Designing a nanobody against PemK

How does a binder grip a surface where greasy side chains lie among exposed backbone groups and charged lysines? Covering hydrocarbon is favorable, but each polar group stripped of water needs a new partner. That is the problem at this site on the bacterial growth inhibitor PemK.

Target sequence: MSKGRIVLVPFPFTDLSGQKVRPALILHVSRGEDCIVAFITSGVPKKKYPFDVRIKASSRNGLKLDSVIKIDKIATLQKKIVIGELGTLESVAMQAVDRAIRKLLQL

Starting nanobody: QLQLVESGGGLVQAGGSMRLSCAASRNVDFYFVGWHRQAPGKQRELVAKILLKKIEYADSVKGRFTISRDNTKNTVYLQMNSLKVEDTAVYYCAAIDYQTDERYWGQGTQVTVSS

Co-folded model of the target and the binder:
């Protein structure tokens, strides 16, 4: 588990008993029990939102549908609820994520 | 065109054990792979499924059935212990894409539990 990994998490993400799963991008892995993620939604909307990073499905990233990383949908999660790793975000897309985070946080 | 082939069904006495296998024609790492069953006159119901470390069991089989997988063989197993007559059903292997919900089914294997 490291920054740039795409993982599966339960939804709602209170435990592993949830019926749905959602992909998420790892943004930070703490030394403790937590990590910080940005949620990924399937489908690419017509309207372009300033903090959405569009990504193509690939075998490297493990997505099955073209999707959007929601940079303004950030959460802290316990590492233990992460179901597993799907893959790794391509470096060009990760650079776009980094730019969107700086813009969101006004850095 | 994912194909699933069940094996291991048959006749067993109540209290006995049986192991089902589901062989997939290709890698299913990012599918919920598992078992559904359909008893005579009833609707098909989930028995157990696995995706990565996420495992789900129907309440009626918890503690008696165990699902596991062998990723090197693209195979999922259902170990059924303490079998009851009400476990009698056709057991279907299913694979469900985690993101698209596309579903693939095997042809089923009969499990018959006699008293």
């Amino acid at each position: 588990m490291s920054k740039g990994r795409i993982v599966l998490v339960p939804f709602p993400f209170t435990d592993l008993s949830g019926q749905k799963v959602r992909p998420a991008l790892i943004l930070h892995v703490s030394r403790g029990e937590d990590c910080i993620v940005a949620f990924i939604t399937s489908g690419v909307p017509k309207k372009k939102y300033p903090f959405d990073v569009r990504i193509k499905a690939s075998s490297r990233n493990g997505l099955k549908l073209d999707s959007v990383i929601k940079i303004d949908k950030i959460a802290t999660l316990q590492k233990k609820i992460v179901i597993g790793e799907l893959g790794t975000l391509e470096s060009v897309a990760m650079q776009a994520v980094d730019r969107a985070i700086r813009k969101l946080l006004q850095l | 065109q994912l194909q699933l082939v069940e094996s291991g069904g048959g006749l067993v006495q109540a209290g006995g054990s049986m192991r089902l296998s589901c062989a997939a024609s290709r890698n299913v790492d990012f599918y919920f792979v598992g078992w559904h069953r359909q008893a005579p006159g009833k609707q098909r119901e989930l028995v157990a499924k696995i995706l990565l470390k996420k495992i789900e069991y129907a309440d009626s089989v918890k503690g008696r059935f165990t699902i596991s997988r062998d990723n090197t063989k693209n195979t999922v197993y259902l170990q059924m212990n303490s079998l009851k007559v009400e476990d009698t059903a056709v057991y279907y292997c299913a694979a469900i894409d985690y993101q698209t919900d596309e579903r693939y089914w095997g042809q089923g294997t009969q499990v018959t539990v006699s008293s």

Numbering runs sequentially along each chain, without an antibody scheme. All structures and binding outcomes are computed, not measured, and may be mistaken.

Initially, the binder's Phe30 and Phe32 in CDR1, Leu51 and Leu52 in CDR2, and Tyr98 in CDR3 cover target Leu8, Val21, Ile83 and Leu86. Binder Lys53, Lys54, Tyr98 and Gln99 hydrogen-bond to target backbone, and binder Asp97 pairs with target Lys64. Each round mutates the incumbent, the best binder so far.

Q: Would I regret ordering F30P?

A: Probably; predicted binding gets far worse. Binder Phe30 rests against target Leu86, whereas the proline variant cannot be placed reliably. Proline removes the aromatic ring and restricts the backbone, and either could be responsible. The starting design stays.

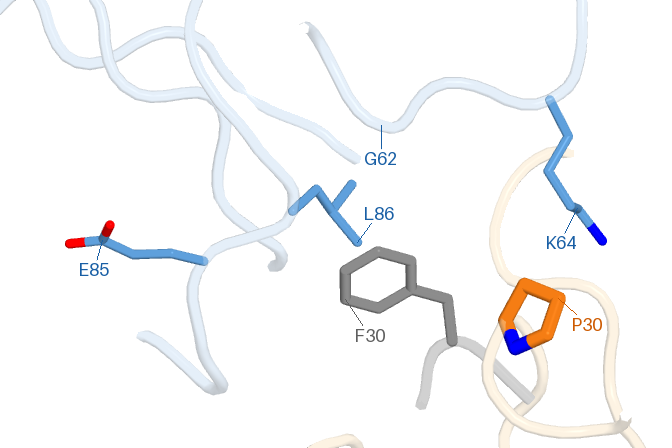
F30P beside target Lys64 and Leu86, with the old side chain gray, the new one orange and target residues blue. Each close-up shows one of several predicted models, with close polar atoms joined by dashes; the text counts only contacts that most of the models share.

Q: Should L52M be avoided?

A: No, it boosts predicted binding. Binder Met52 keeps leucine's contacts with target Ile83 and Gly84 and also reaches target Leu8, while binder Phe30 picks up target Lys64. The longer, flexible side chain may fit this hydrophobic patch better. L52M is carried forward.

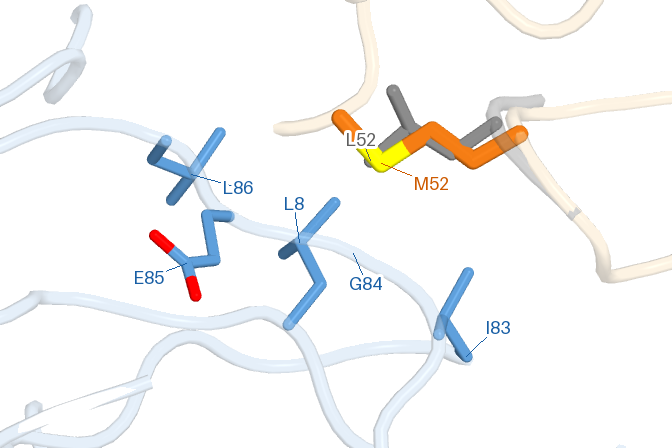
L52M with target Leu8, Ile83 and Gly84.

Q: True or false: K53M+K54V+D97Y binds less well than the incumbent.

A: True, far less well in the prediction, so it is dropped. Binder Lys53 and Lys54 were hydrogen-bonding to the backbone of target Lys80, Val82, Leu16 and Gly18, and binder Asp97 formed a salt bridge with target Lys64. No dependable bound structure emerges. Losing these polar links together is a plausible cause, but no single mutation can be blamed.

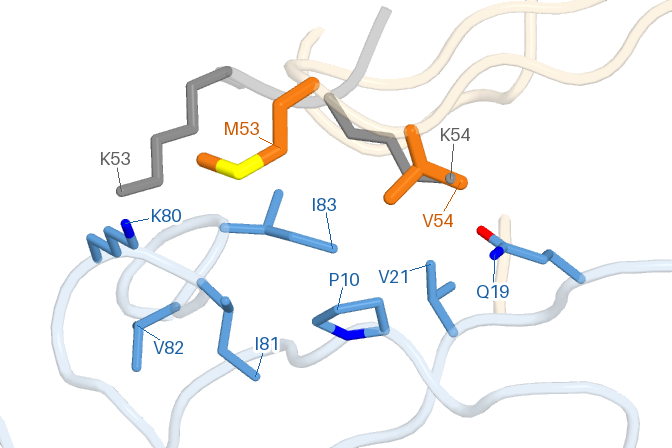
K53M and K54V near target Val21, Lys80, Val82 and Ile83.

Q: What does F30R+L51Y+Y98N do to target engagement?

A: Engagement is predicted to be much weaker, and the incumbent stays. Together, binder Phe30, Leu51 and Tyr98 covered target Leu8, Val21, Lys64 and Leu86. More polar replacements probably suit this largely greasy surface poorly, though the variant's placement is too uncertain to show new contacts.

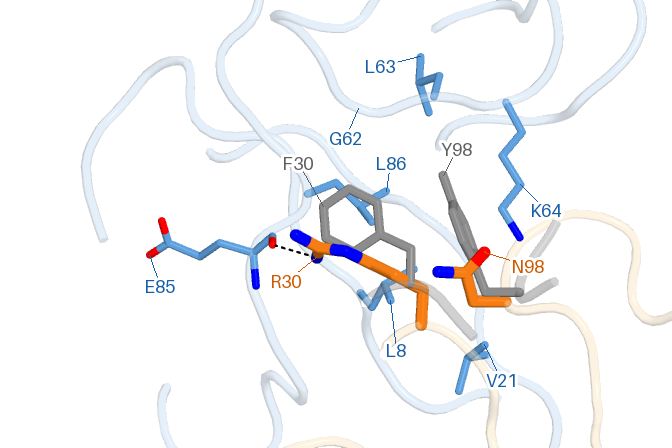
F30R and Y98N near target Leu8, Val21, Lys64 and Leu86.

Q: I need a binder at least as good as the incumbent. Does F32I+Y98F+T100S clear that bar?

A: No, it is predicted to fall far short, with no trustworthy docked arrangement. Binder Phe32 touched target Val21, binder Thr100 touched target Leu65, and binder Tyr98 hydrogen-bonded to the backbone of target Gly62. The mutations trim two side chains and remove tyrosine's hydroxyl. Each looks mild, and this round cannot separate their costs.

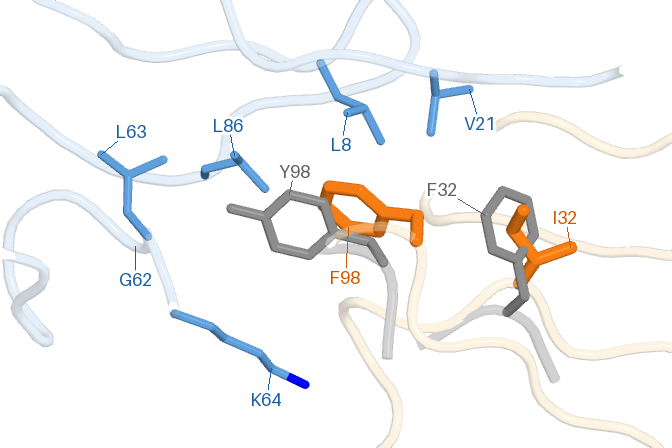
F32I and Y98F near target Val21, Gly62 and Leu86.

Q: Suppose K53R were introduced. What would happen to binding?

A: Little change is expected, so lysine stays. Binder Arg53 keeps the hydrogen bonds to the backbone of target Lys80 and Val82 and the contact with target Ile83, losing only target Leu16. Either long hydrogen-bond donor seems to serve.

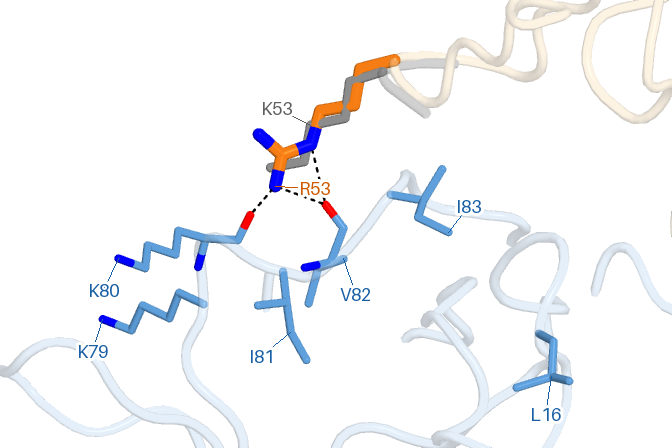
K53R beside target Lys80, Val82 and Ile83.

Q: Is E56R something I'd regret ordering?

A: Not really; predicted binding is about unchanged. Binder Glu56 only grazes target Gln19, while arginine lies against it and forms a hydrogen bond. Such a bond may merely replace one with water. The mutation is not kept.

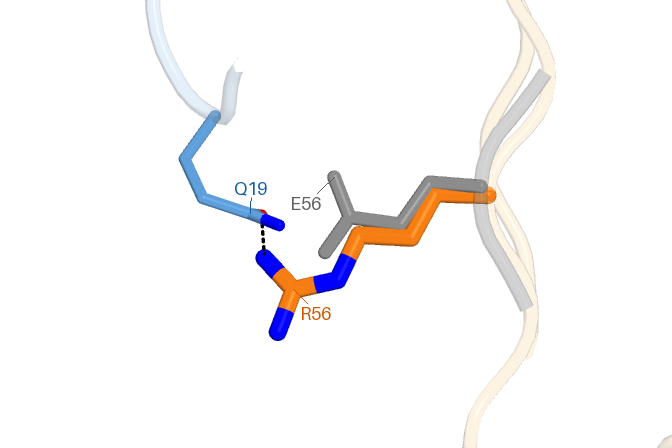
E56R beside target Gln19.

Q: Should I steer clear of D29Y?

A: No, modelled binding improves. Binder Asp29 had no lasting contact, but Tyr29 hydrogen-bonds to the backbone of target Glu85. Binder Phe30 also meets target Gly62, and binder Lys53 gains a backbone-to-backbone bond with target Ile83, although binder Tyr98 leaves target Val21. The new bonds may help, as may removing a negative charge near the target's glutamate. D29Y joins L52M in the incumbent.

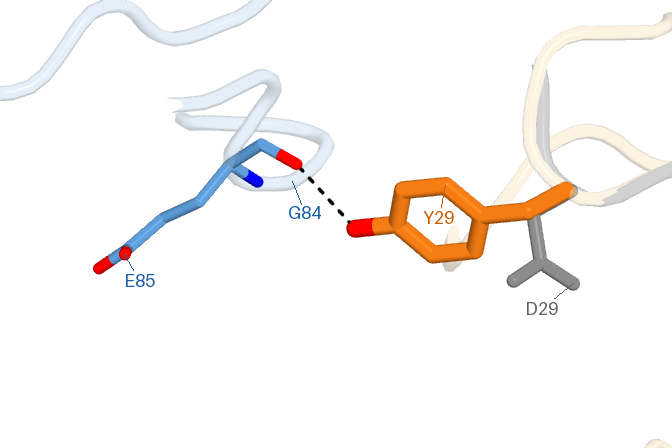
D29Y beside target Gly84 and Glu85.

Q: True or false: with K54R, the binder no longer matches the incumbent.

A: False; it is predicted to bind about as well. Binder Arg54 keeps contact with target Ile83 but gives up lysine's contact with target Val21 and bonds to the backbone of target Leu16 and Gly18. Those links therefore appear dispensable. Lysine stays.

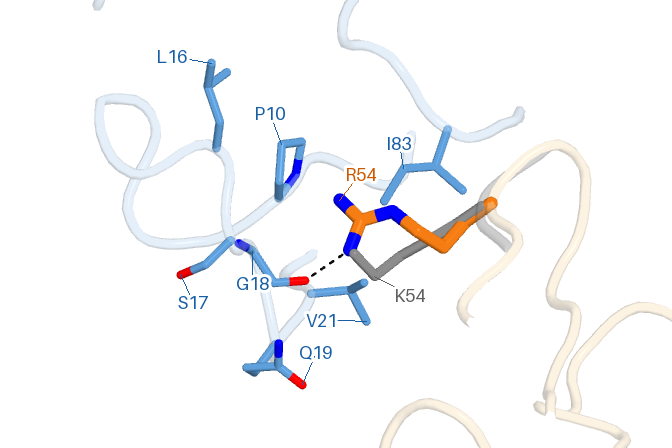
K54R near target Leu16, Gly18, Val21 and Ile83.

Q: What consequence would you predict for E102D?

A: Probably no change in computed engagement. Neither acid at binder position 102 touches the target consistently here, so shortening the side chain seems to disturb little. Glutamate stays.

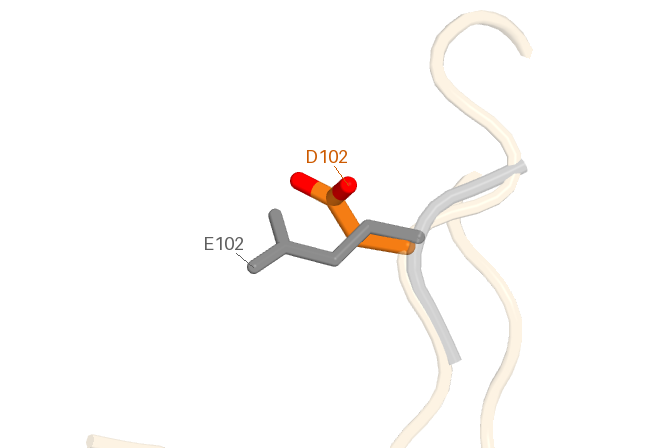
E102D, with no target residue close enough to draw.

Q: Does K53R+D97H+D101G at least match the incumbent?

A: Yes, and it is predicted to surpass it. Binder His97 settles against target Lys64, which Asp97 by now only brushed. That target lysine also gains contact with binder Thr100 and a salt bridge with binder Glu102, while parting from binder Phe30 and Tyr98. The tyrosine now reaches target Pro23.

Binder Arg53 keeps its bonds to the backbone of target Val82 and Ile83, but loses the bond to target Lys80 and its packing against target Ile83. Binder Gly101, like the aspartate before it, has no stable contact. Since K53R alone was neutral earlier, rearrangement of CDR3 is a plausible source of the gain, though neither mutation there is tested alone. All three are carried forward.

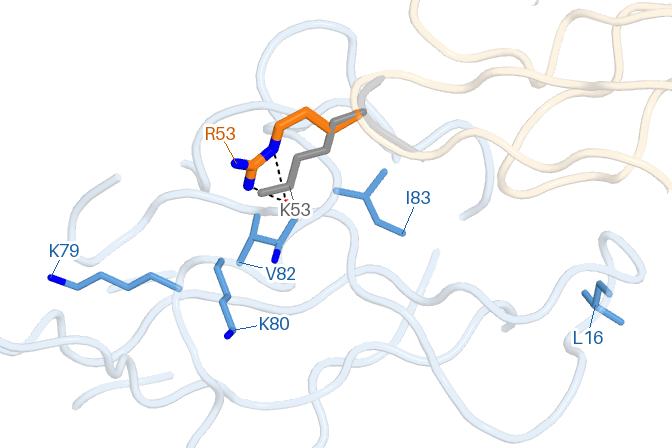
K53R near target Lys80, Val82 and Ile83.

Q: Suppose Y29T+M52Y+I96K came next. How would binding respond?

A: It is expected to weaken, so the incumbent stays. Binder Thr29 loses the bond to target Glu85's backbone, while binder Tyr52 makes one and still covers target Ile83 and Gly84. Binder Lys96, like isoleucine, only skims the target. Binder Arg53 loses its backbone pairing with target Ile83, which suggests that CDR2 sits less well.

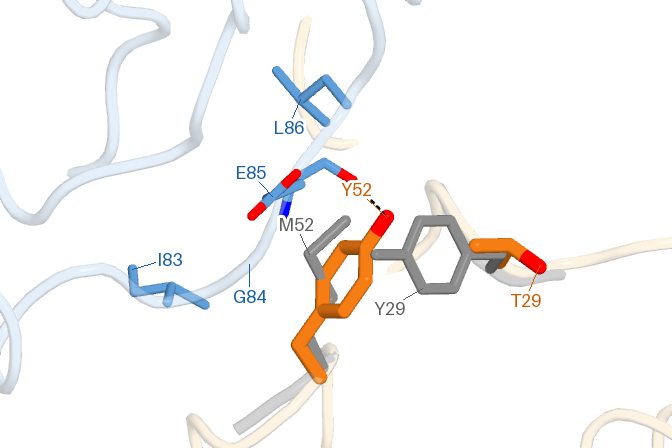
Y29T and M52Y near target Ile83, Gly84 and Glu85.

Q: Would ordering K54L be cause for regret?

A: Not really; modelled binding holds steady. Binder Lys54 now contacts only target Ile83, and leucine does the same, so the charge seems unnecessary. The incumbent is unchanged.

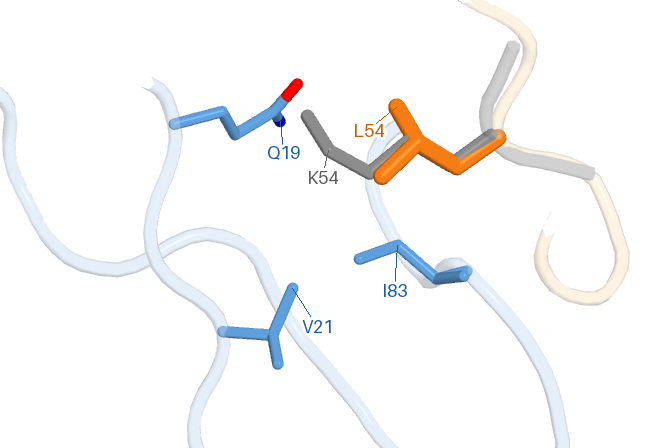
K54L near target Gln19, Val21 and Ile83.

Q: Is Y29R one to avoid?

A: Not necessarily; it is predicted to be neutral. Binder Arg29 bonds to the backbone of target Glu85 just as tyrosine does, suggesting that the aromatic ring is not essential. Tyrosine stays.

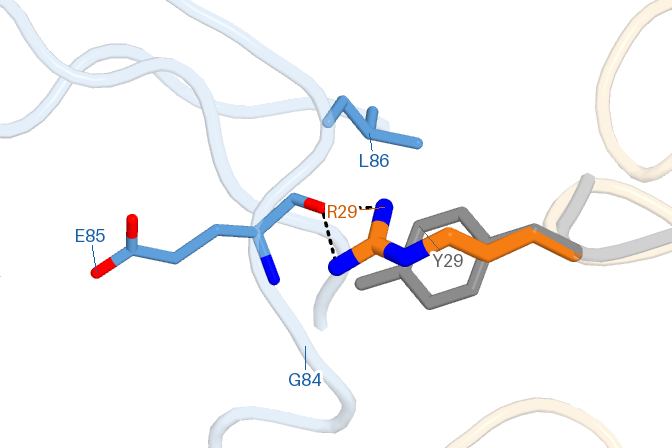
Y29R beside target Gly84, Glu85 and Leu86.

Q: True or false: K54M loosens the binder's hold.

A: False; predicted binding is about equal. Binder Met54 leans on target Ile83 as lysine does, and a sufficiently long stretch of hydrocarbon may be all that is needed. Lysine is retained.

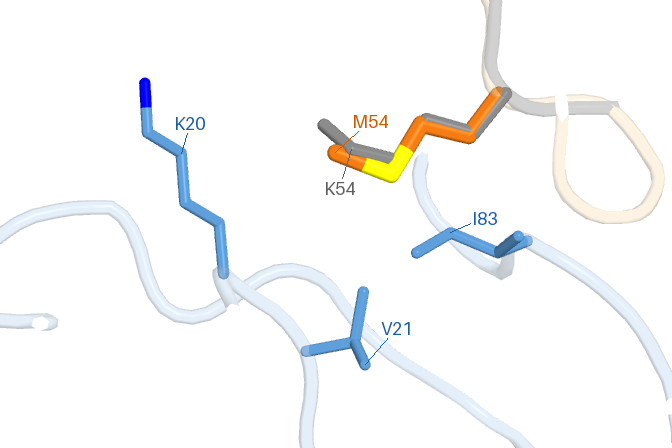
K54M near target Val21 and Ile83.

Q: How would R103E affect target engagement?

A: Hardly at all, by prediction, and it is not adopted. Neither side chain at binder position 103 has a steady target partner, which probably explains why reversing the charge matters so little.

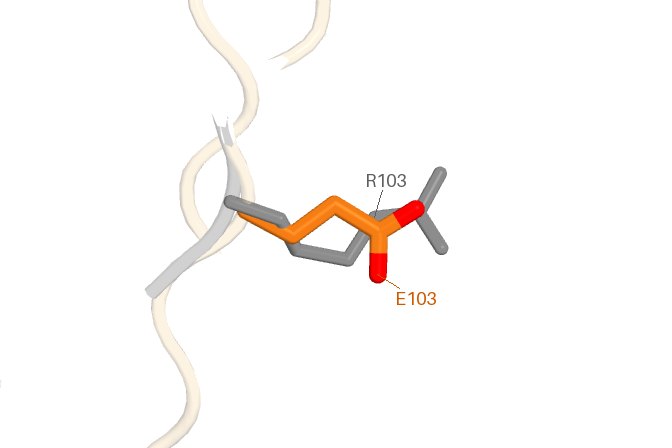
R103E, with no target residue near enough to show.

The best design overall carries D29Y+L52M+K53R+D97H+D101G and is predicted to bind far better than the start, with a confidently modelled interface.

Final sequence: QLQLVESGGGLVQAGGSMRLSCAASRNVYFYFVGWHRQAPGKQRELVAKILMRKIEYADSVKGRFTISRDNTKNTVYLQMNSLKVEDTAVYYCAAIHYQTGERYWGQGTQVTVSS

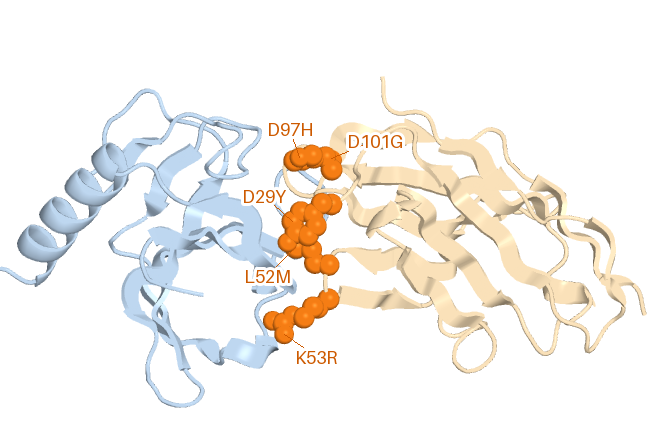
The final complex, with the target pale blue, the binder pale orange and side chains that differ from the start as orange spheres.

The predictions favor a hydrophobic core edged with hydrogen bonds to target backbone. Binder Phe30, Phe32, Leu51, Met52 and Tyr98 cover the patch around target Leu8, Val21, Ile83 and Leu86, with methionine preferred to leucine at binder position 52. Tyrosine or arginine at binder position 29 reaches target Glu85, and lysine or arginine at binder position 53 reaches target Val82.

Around target Lys64 and Leu65, the favored CDR3 combines His97, Thr100 and Glu102 with Gly101. Binder Gln99 adds hydrogen bonds there, though it is never varied. Binder position 54 accepts lysine, arginine, leucine or methionine, and the mutations tried at 56, 102 and 103 make little difference.

The predictions argue against proline at binder position 30, and against combinations that make the core polar, trim its side chains, strip several polar links at once or disturb the backbone pairing with target Ile83.